# Nanobody design against a bacterial methylated-DNA--protein-cysteine methyltransferase

The target is a bacterial methylated-DNA--protein-cysteine methyltransferase, a repair protein that transfers alkyl groups from damaged DNA to one of its own cysteines.

Target sequence: MPKWTCVPLGSRLVLFVEAEGEVLRRAWFAKREDDTPPGWQAEDRDDALPVLVEARRQLREYVAGRLRHFTVPFRLDGTAFQQQVWQQLTEIPCGEVRSYASVAQAIGRPKAVRAVGAANGSNPLPVFVPCHRVIGSDGSLTGFSGGLEVKRALLALEGAPVQQGLPLGEE

Starting binder, a 117-residue nanobody (VHH): QVQLVESGGGLVQAGDSLRLSCAASGRDVSNWILGWFRQAPGKERERVASIYGGLDFPDYADSVKGRFTISRDNAKRTLYLQMNTLKPEDTAVYYCAARRGFSEPYWGQGTQVTVSS

Backbone model:
Amino acid sequence: MPKWTCVPLGSRLVLFVEAEGEVLRRAWFAKREDDTPPGWQAEDRDDALPVLVEARRQLREYVAGRLRHFTVPFRLDGTAFQQQVWQQLTEIPCGEVRSYASVAQAIGRPKAVRAVGAANGSNPLPVFVPCHRVIGSDGSLTGFSGGLEVKRALLALEGAPVQQGLPLGEE
Amino acid sequence: QVQLVESGGGLVQAGDSLRLSCAASGRDVSNWILGWFRQAPGKERERVASIYGGLDFPDYADSVKGRFTISRDNAKRTLYLQMNTLKPEDTAVYYCAARRGFSEPYWGQGTQVTVSS
Repeated sequence: MPKWTCVPLGSRLVLFVEAEGEVLRRAWFAKREDDTPPGWQAEDRDDALPVLVEARRQLREYVAGRLRHFTVPFRLDGTAFQQQVWQQLTEIPCGEVRSYASVAQAIGRPKAVRAVGAANGSNPLPVFVPCHRVIGSDGSLTGFSGGLEVKRALLALEGAPVQQGLPLGEE
Repeated sequence: QVQLVESGGGLVQAGDSLRLSCAASGRDVSNWILGWFRQAPGKERERVASIYGGLDFPDYADSVKGRFTISRDNAKRTLYLQMNTLKPEDTAVYYCAARRGFSEPYWGQGTQVTVSS
């Protein structure tokens, strides 16, 4: 039976996180703790489930700037192509970015750039599976399930190039 | 370049409150990790509190949870540390720090806080 918790990541940002047994399955951005994702039942909340306790601990360490790699296990359902893309995302180090074309090339599908973008956007477990680290080849952020402001904030936290500040970048 | 200047330190009695300020100048640090550290005589510098500006996410050392509050103003150029229920163990030089991602931090010069029993 799926269980979930809510993890504040900032003053106007929370991440709902769902697990099944000992693995994470989904995450969902919201602005407030009472914005439970559509279809998630209030009675399935379990803030004490061990995998969710650990997910919350790692998320807090991450936003505090002390964690570069998530180690909480997960299992994602999707097509074989989606799973290839999501697996490739896990290879992008904290602080680095890749273009959609680069991801397409890495999975052996150099002509499937648009499809990579769609698969990246359908990532059910954002933050833990770092779809935010994929940007346009021109440096544009393009899209993100939590919105571009959140994508920029995650990239800045990681010390990666930030598109909005692209004219000067970091020093 | 980032320059950090702390103020607000002083001598207080146990149980008192004190508010530290840190003025940042130079580069925009709004999406940086800002923090307060302290160093007591003969001890290692330790983290007191930090805040990631990009998400407004505060984090505290266990020793100060519930007593200290880190914040920043809307201009994003001043970092604060509200210190309530001060104890003699809080006596230290308090430093403001700012870092981008995992880079080396910029440090202020420090401000002395002394809590008498």

The site brings together three stretches of the target: a strand and loop around L9 and S11, a helix end and loop from R60 to R68, and the helix from R152 to E158 with the tail that follows it. Numbering is sequential along each chain and follows no antibody scheme.

All structures and outcomes here come from computed predictions of the interface, and none from measured affinity. Each design makes one replacement in the reference, meaning the best binder so far.

## Design 1: G101L

Binder G101, in CDR3, only grazes target A156, L157, E158 and G159. With leucine here, the model finds the nanobody far less likely to bind than the starting reference.

The variant has no reliable predicted pose, so there are no new contacts to read. Leucine may need more room than the loop has, or the loop may depend on glycine's backbone freedom.

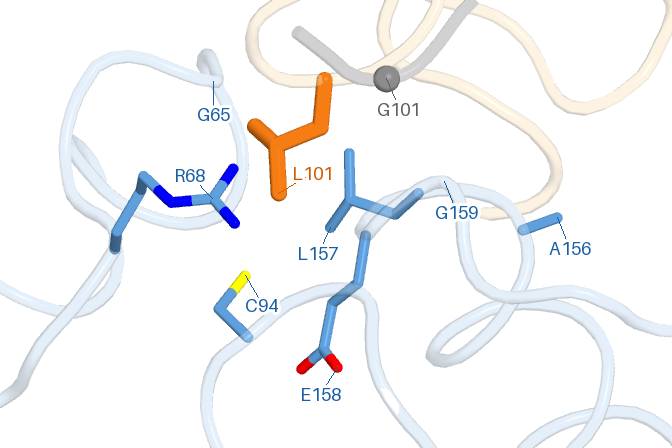
G101L, with the old side chain gray, the new one orange and target residues blue, including G65, R68, C94 and A156 to G159. Throughout, dashed lines are the polar contacts of just the one model drawn; a bond that most other predictions lack is treated as absent in the text.

## Design 2: Y52D

In the binder's CDR2, Y52 rests against target A153 and L157 and hydrogen-bonds to their backbone. Aspartate makes binding much less likely by the model, and the reference stands.

D52 keeps only the packing against L157, and binder L55 loses touch with target L13. A short, charged side chain probably cannot cover this nonpolar helix face, nor can it donate a hydrogen bond as the tyrosine hydroxyl does.

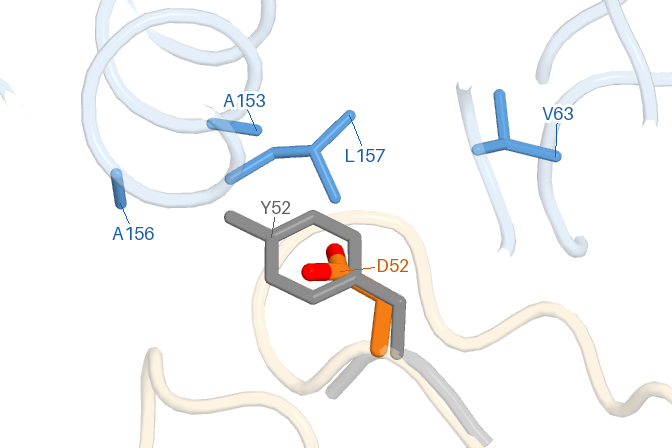
Y52D beside target V63, A153, A156 and L157.

## Design 3: I33V

Binder I33, in CDR1, lies against target L157, and valine shortens it by one carbon. The resulting design is predicted to be far less likely to bind.

V33 merely brushes target A64, G65 and L157. The replacement is chemically conservative, but isoleucine's extra reach appears necessary for a snug hydrophobic fit.

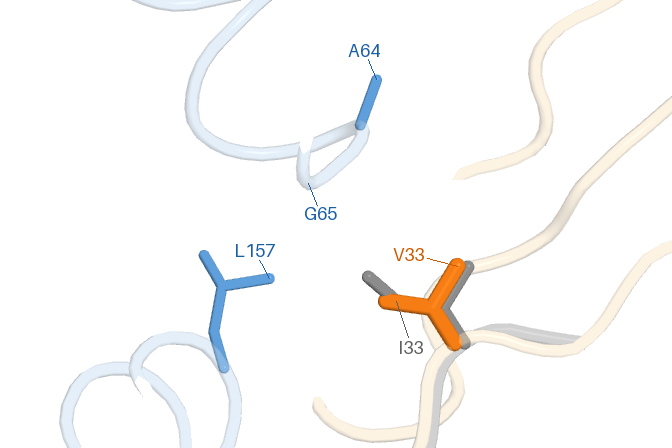
I33V with target A64, G65 and L157.

## Design 4: F57I

The ring of binder F57, in CDR2, contacts target L9, G10, R60, V63 and A64. Replacing it with isoleucine sharply lowers the modelled likelihood of binding.

I57 touches target P8, L9, G10 and V63, leaving R60 and A64. Binder L55 trades target L13 for L9, and binder D56 stops packing against target S11. Isoleucine branches close to the backbone, which may disturb how this loop sits.

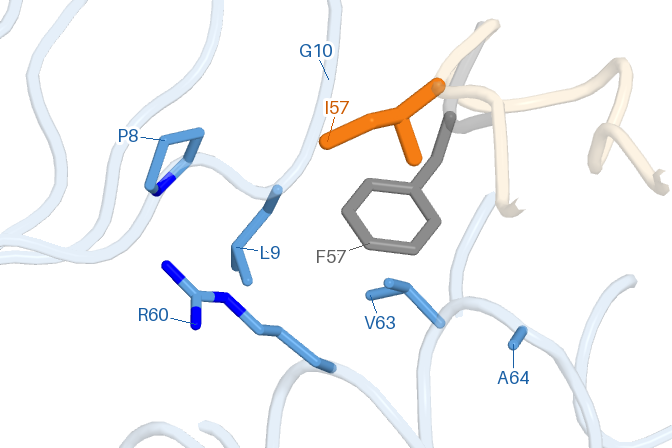
F57I among target P8, L9, G10, R60, V63 and A64.

## Design 5: G101R

A long, positively charged arginine replaces binder G101, which skims target A156 to G159. By the model, this nanobody is much less likely to bind than the reference.

No dependable pose emerges. Target E158 might look like a charge partner, but the similar result with leucine suggests that bulk or lost flexibility matters more than charge.

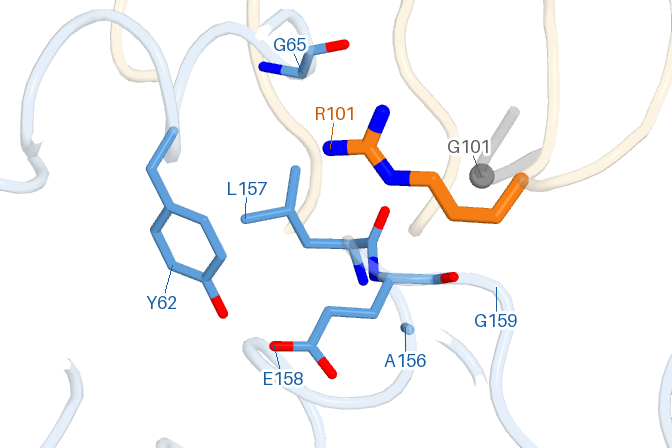
G101R laid onto the reference pose, near target Y62, G65 and A156 to G159.

## Design 6: G101S

Serine puts a small polar side chain at binder G101, beside the same helix end, target A156 to G159. Binding becomes far less likely in the prediction.

S101 hydrogen-bonds to the backbone of target L157, and binder Y52 and R99 also gain contacts. However, binder R100 loses its hold on target G159, binder D59 leaves target A64, and binder K65 approaches the like-charged target R60. Even a small side chain seems to shift the interface at a cost that new hydrogen bonds do not repay.

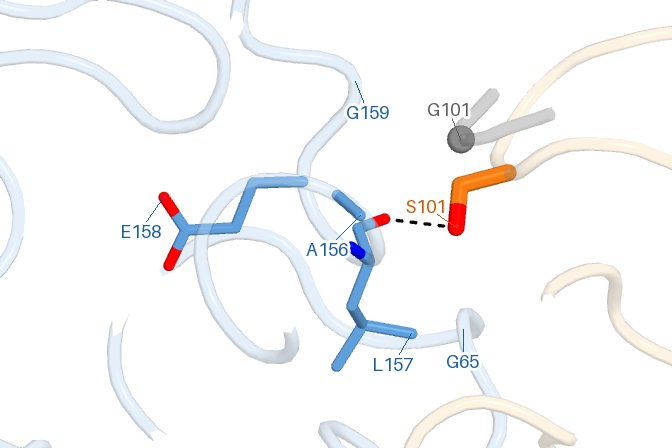
G101S with target G65 and A156 to G159.

## Design 7: R99V

Binder R99, in CDR3, hydrogen-bonds to the backbone of target G65. The model rates the valine version as much less likely to bind.

The variant cannot be placed on the target with confidence. Valine has neither arginine's length nor its hydrogen-bond donors, so it plausibly removes a tether to the target loop.

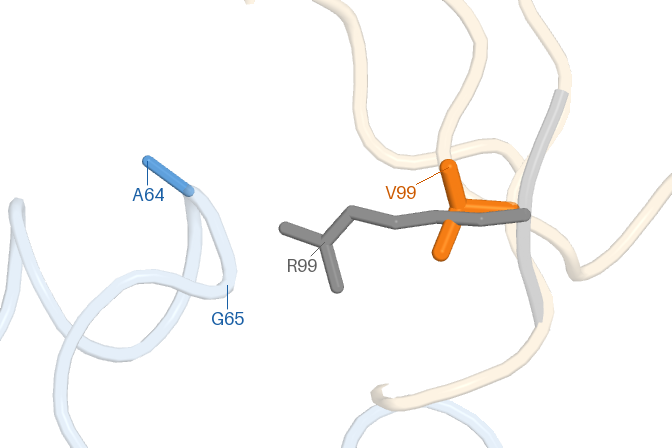
R99V laid onto the reference pose, beside target A64 and G65.

## Design 8: N31L

In CDR1, binder N31 sits against target A156. Leucine makes the nanobody more likely to bind, by the model, and N31L becomes the reference.

L31 touches the same alanine, so the contacts alone do not explain the gain. One possibility is that leucine fits this edge of the helix better than asparagine does.

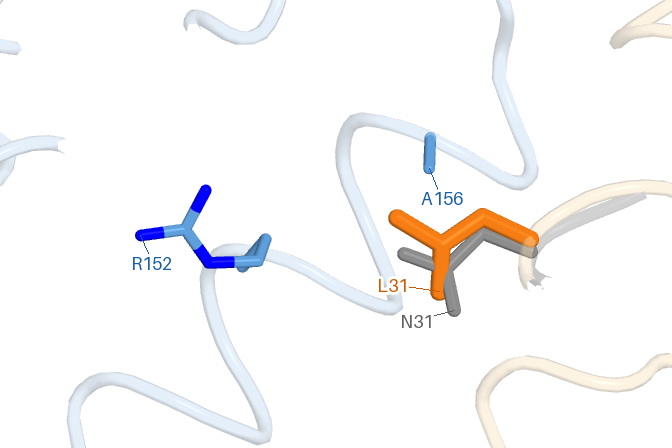
N31L next to target R152 and A156.

## Design 9: L31D

Aspartate brings a negative charge to binder L31, which contacts target A156. The predicted likelihood of binding is about unchanged, and the reference keeps leucine.

D31 still meets A156 and adds packing and a hydrogen bond with target Q164. The position apparently accepts either a nonpolar fit against the helix or a polar link to the tail.

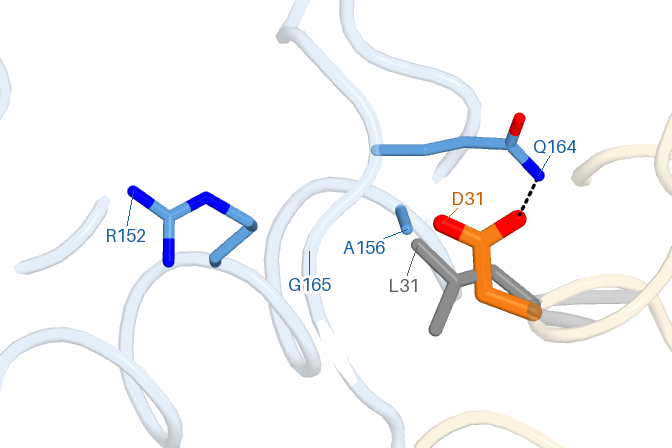
L31D with target R152, A156, Q164 and G165.

## Design 10: Y52W

Tryptophan enlarges the ring at binder Y52, which packs against target A153 and L157 and bonds to their backbone. This design is far less likely to bind, according to the model.

W52 spreads across target V63, A153, L154 and L157 but makes no backbone hydrogen bonds. Binder D56 also parts from target S11, and binder F102 from target C94. Taken with Y52D, this suggests that the site needs both tyrosine's ring and its well-placed hydroxyl.

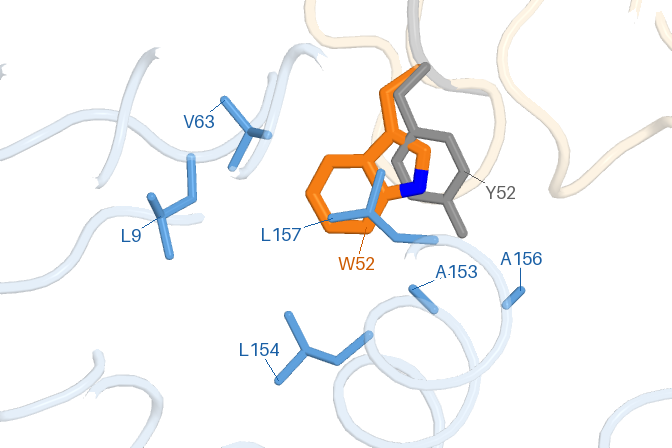
Y52W among target L9, V63, A153, L154, A156 and L157.

## Design 11: F102D

Binder F102, in CDR3, nestles among target G65, R68, C94 and E158. With aspartate in its place, the computed chance of binding falls steeply.

The model settles on no trustworthy pose. Aspartate could in principle pair with R68, but it gives up the ring's broad surface and may be repelled by E158.

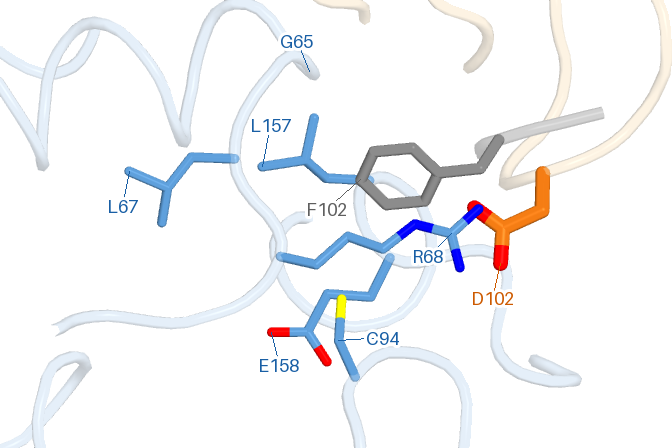
F102D laid onto the reference pose, with target G65, L67, R68, C94, L157 and E158.

## Design 12: G101V

Valine adds a compact hydrophobic group where binder G101 lightly touches target A156 to G159. The model judges binding much less likely.

V101 packs against target L157, but binder I33 loses its own contact with that leucine, and binder D56 comes away from target S11. The new side chain seems to displace existing packing.

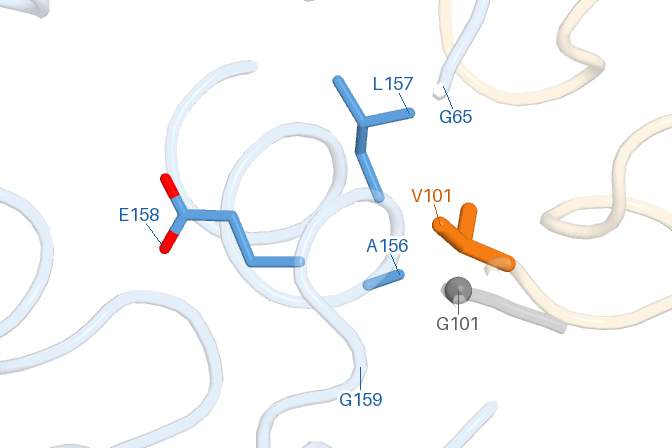
G101V near target G65 and A156 to G159.

## Design 13: R100Y

Binder R100, in CDR3, bonds to the backbone of target G159 and A160 in the starting design, but in the current reference it only grazes G159, A160 and P161. Tyrosine raises the modelled likelihood of binding, making N31L/R100Y the reference.

Y100 lies against target A156, G159 and Q164 and hydrogen-bonds to the backbone of A160. Elsewhere, binder F57 exchanges target G10 for A64, and binder F102 leaves target C94. A rigid ring probably sits more steadily than flexible arginine where the helix meets the tail, while still offering a polar group.

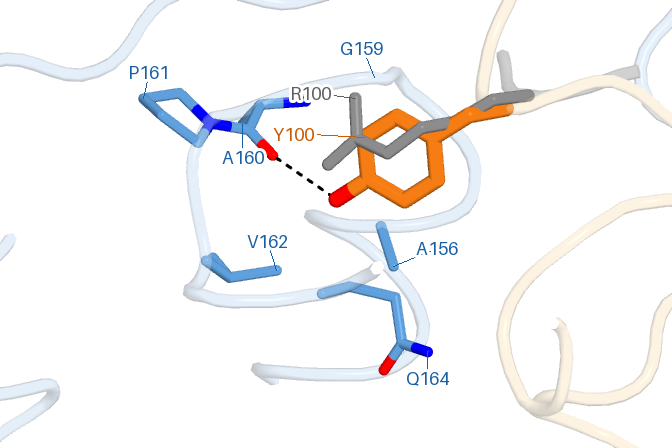
R100Y with target A156, G159, A160, P161, V162 and Q164.

## Design 14: L55H

Binder L55, in CDR2, makes a backbone-to-backbone hydrogen bond with target S11, while its side chain contacts target V63 and A153. Histidine leaves the design far less likely to bind in the model.

There is no convincing pose to inspect. A flat, polar ring may suit this nonpolar spot poorly, and a misfit could also disrupt the backbone pairing.

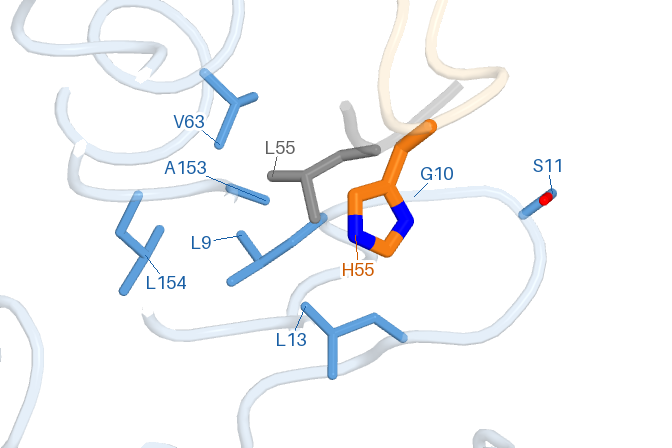
L55H laid onto the reference pose, near target L9 to S11, L13, V63, A153 and L154.

## Design 15: F57M

Methionine replaces binder F57, which now touches target L9, R60, V63 and A64. The two versions are about equally likely to bind, by the model, so phenylalanine stays.

M57 contacts target L9, G10 and V63. Binder L55 gains target L9, and binder D56 loses its hydrogen bond to target S11. Both methionine and isoleucine give up R60 and A64, so that loss alone cannot explain F57I. An unbranched, flexible chain may simply adapt better to this space.

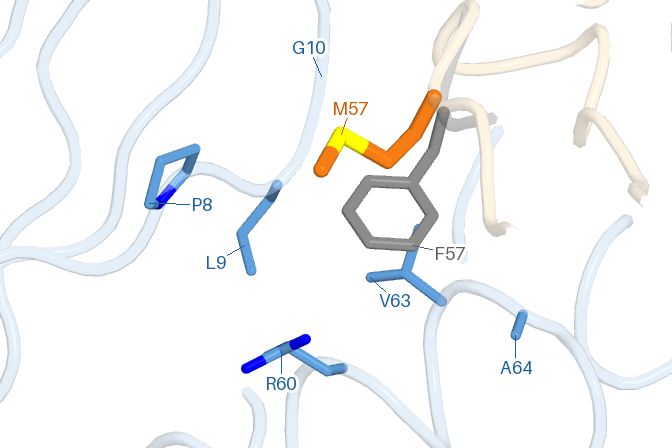
F57M among target P8, L9, G10, R60, V63 and A64.

## Design 16: G101T

Threonine, branched and polar, takes the place of binder G101 and its faint contact with target A156 to G159. The prediction makes this design much less likely to bind.

T101 meets target E158 and G159, but binder Y100 loses its packing on target A156 and its bond to A160, and binder L31 separates from target R152. As with serine and valine, a local gain appears to pull other residues out of position.

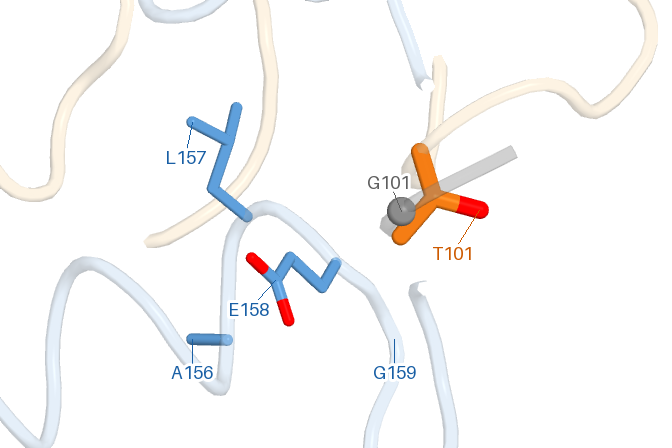
G101T beside target A156, L157, E158 and G159.

## Design 17: Y100L

Binder Y100 covers target A156, G159 and Q164 and bonds to the A160 backbone. With leucine, the model finds binding less likely.

L100 retains only a glancing contact with A156. Hydrophobic character alone seems insufficient without tyrosine's reach, flat face and hydroxyl.

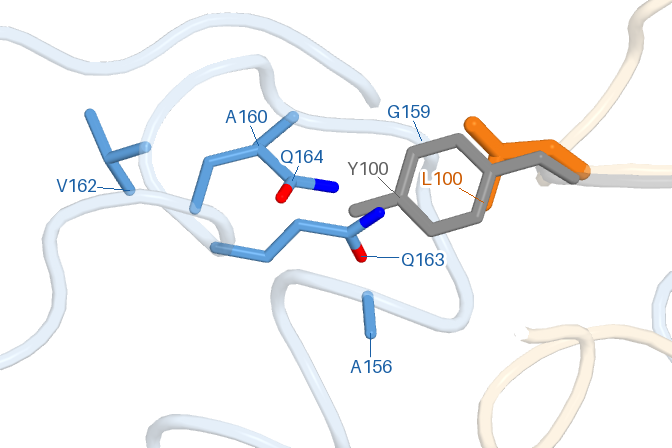
Y100L with target A156, G159, A160 and V162 to Q164.

## Design 18: Y100E

Glutamate puts a flexible acid in place of binder Y100, the partner of target A156, G159, A160 and Q164. This design is predicted to be less likely to bind, and the reference keeps tyrosine.

E100 finds no lasting contact with the target, although binder F102 regains target C94. The carboxylate probably prefers solvent to this largely uncharged patch.

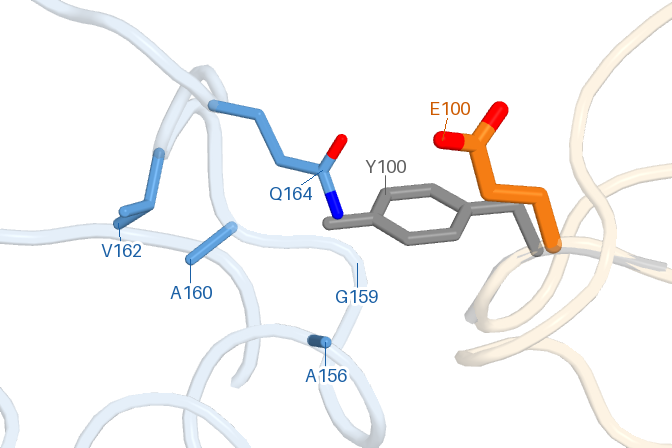
Y100E near target A156, G159, A160, V162 and Q164.

## The best design

The best design overall is N31L/R100Y. By the model, it is more likely to bind than the starting nanobody, and its interface is predicted with confidence.

Final sequence: QVQLVESGGGLVQAGDSLRLSCAASGRDVSLWILGWFRQAPGKERERVASIYGGLDFPDYADSVKGRFTISRDNAKRTLYLQMNTLKPEDTAVYYCAARYGFSEPYWGQGTQVTVSS

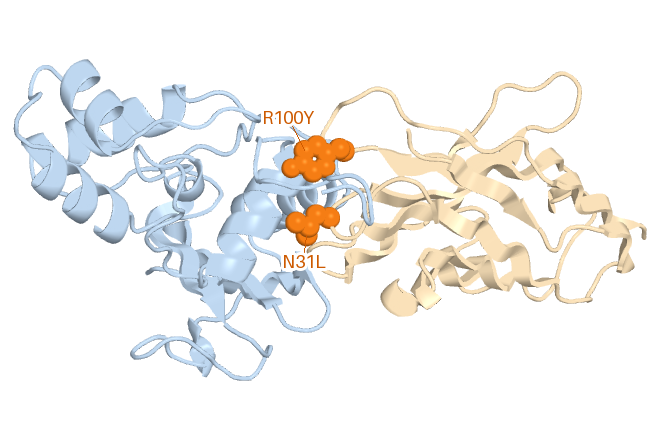
The whole final complex, with the target pale blue, the binder pale orange and the side chains changed by N31L/R100Y as orange spheres.

## What this target wants from a binder

The predictions favor closely fitted nonpolar packing combined with hydrogen bonds to the target's backbone. Binder I33 and Y52 converge on target L157, where isoleucine's length and tyrosine's ring and hydroxyl all appear important. Beside target V63, the model favors leucine at binder position 55 and phenylalanine or methionine at 57.

In CDR3, the favored pattern is R99 reaching the backbone of target G65, Y100 lying where the target's helix meets its tail, G101 adding no bulk, and F102 set between target R68 and E158. Binder position 31 in CDR1 allows more variety: leucine is preferred to asparagine, and aspartate does about as well as leucine.

The predictions disfavor every replacement tried at binder position 101, whether small, large, polar or nonpolar. They also argue against aspartate at 52 or 102, tryptophan at 52, valine at 33 or 99, histidine at 55, isoleucine at 57, and leucine or glutamate at 100. An added contact is best judged alongside what the rest of the binder gives up to make it.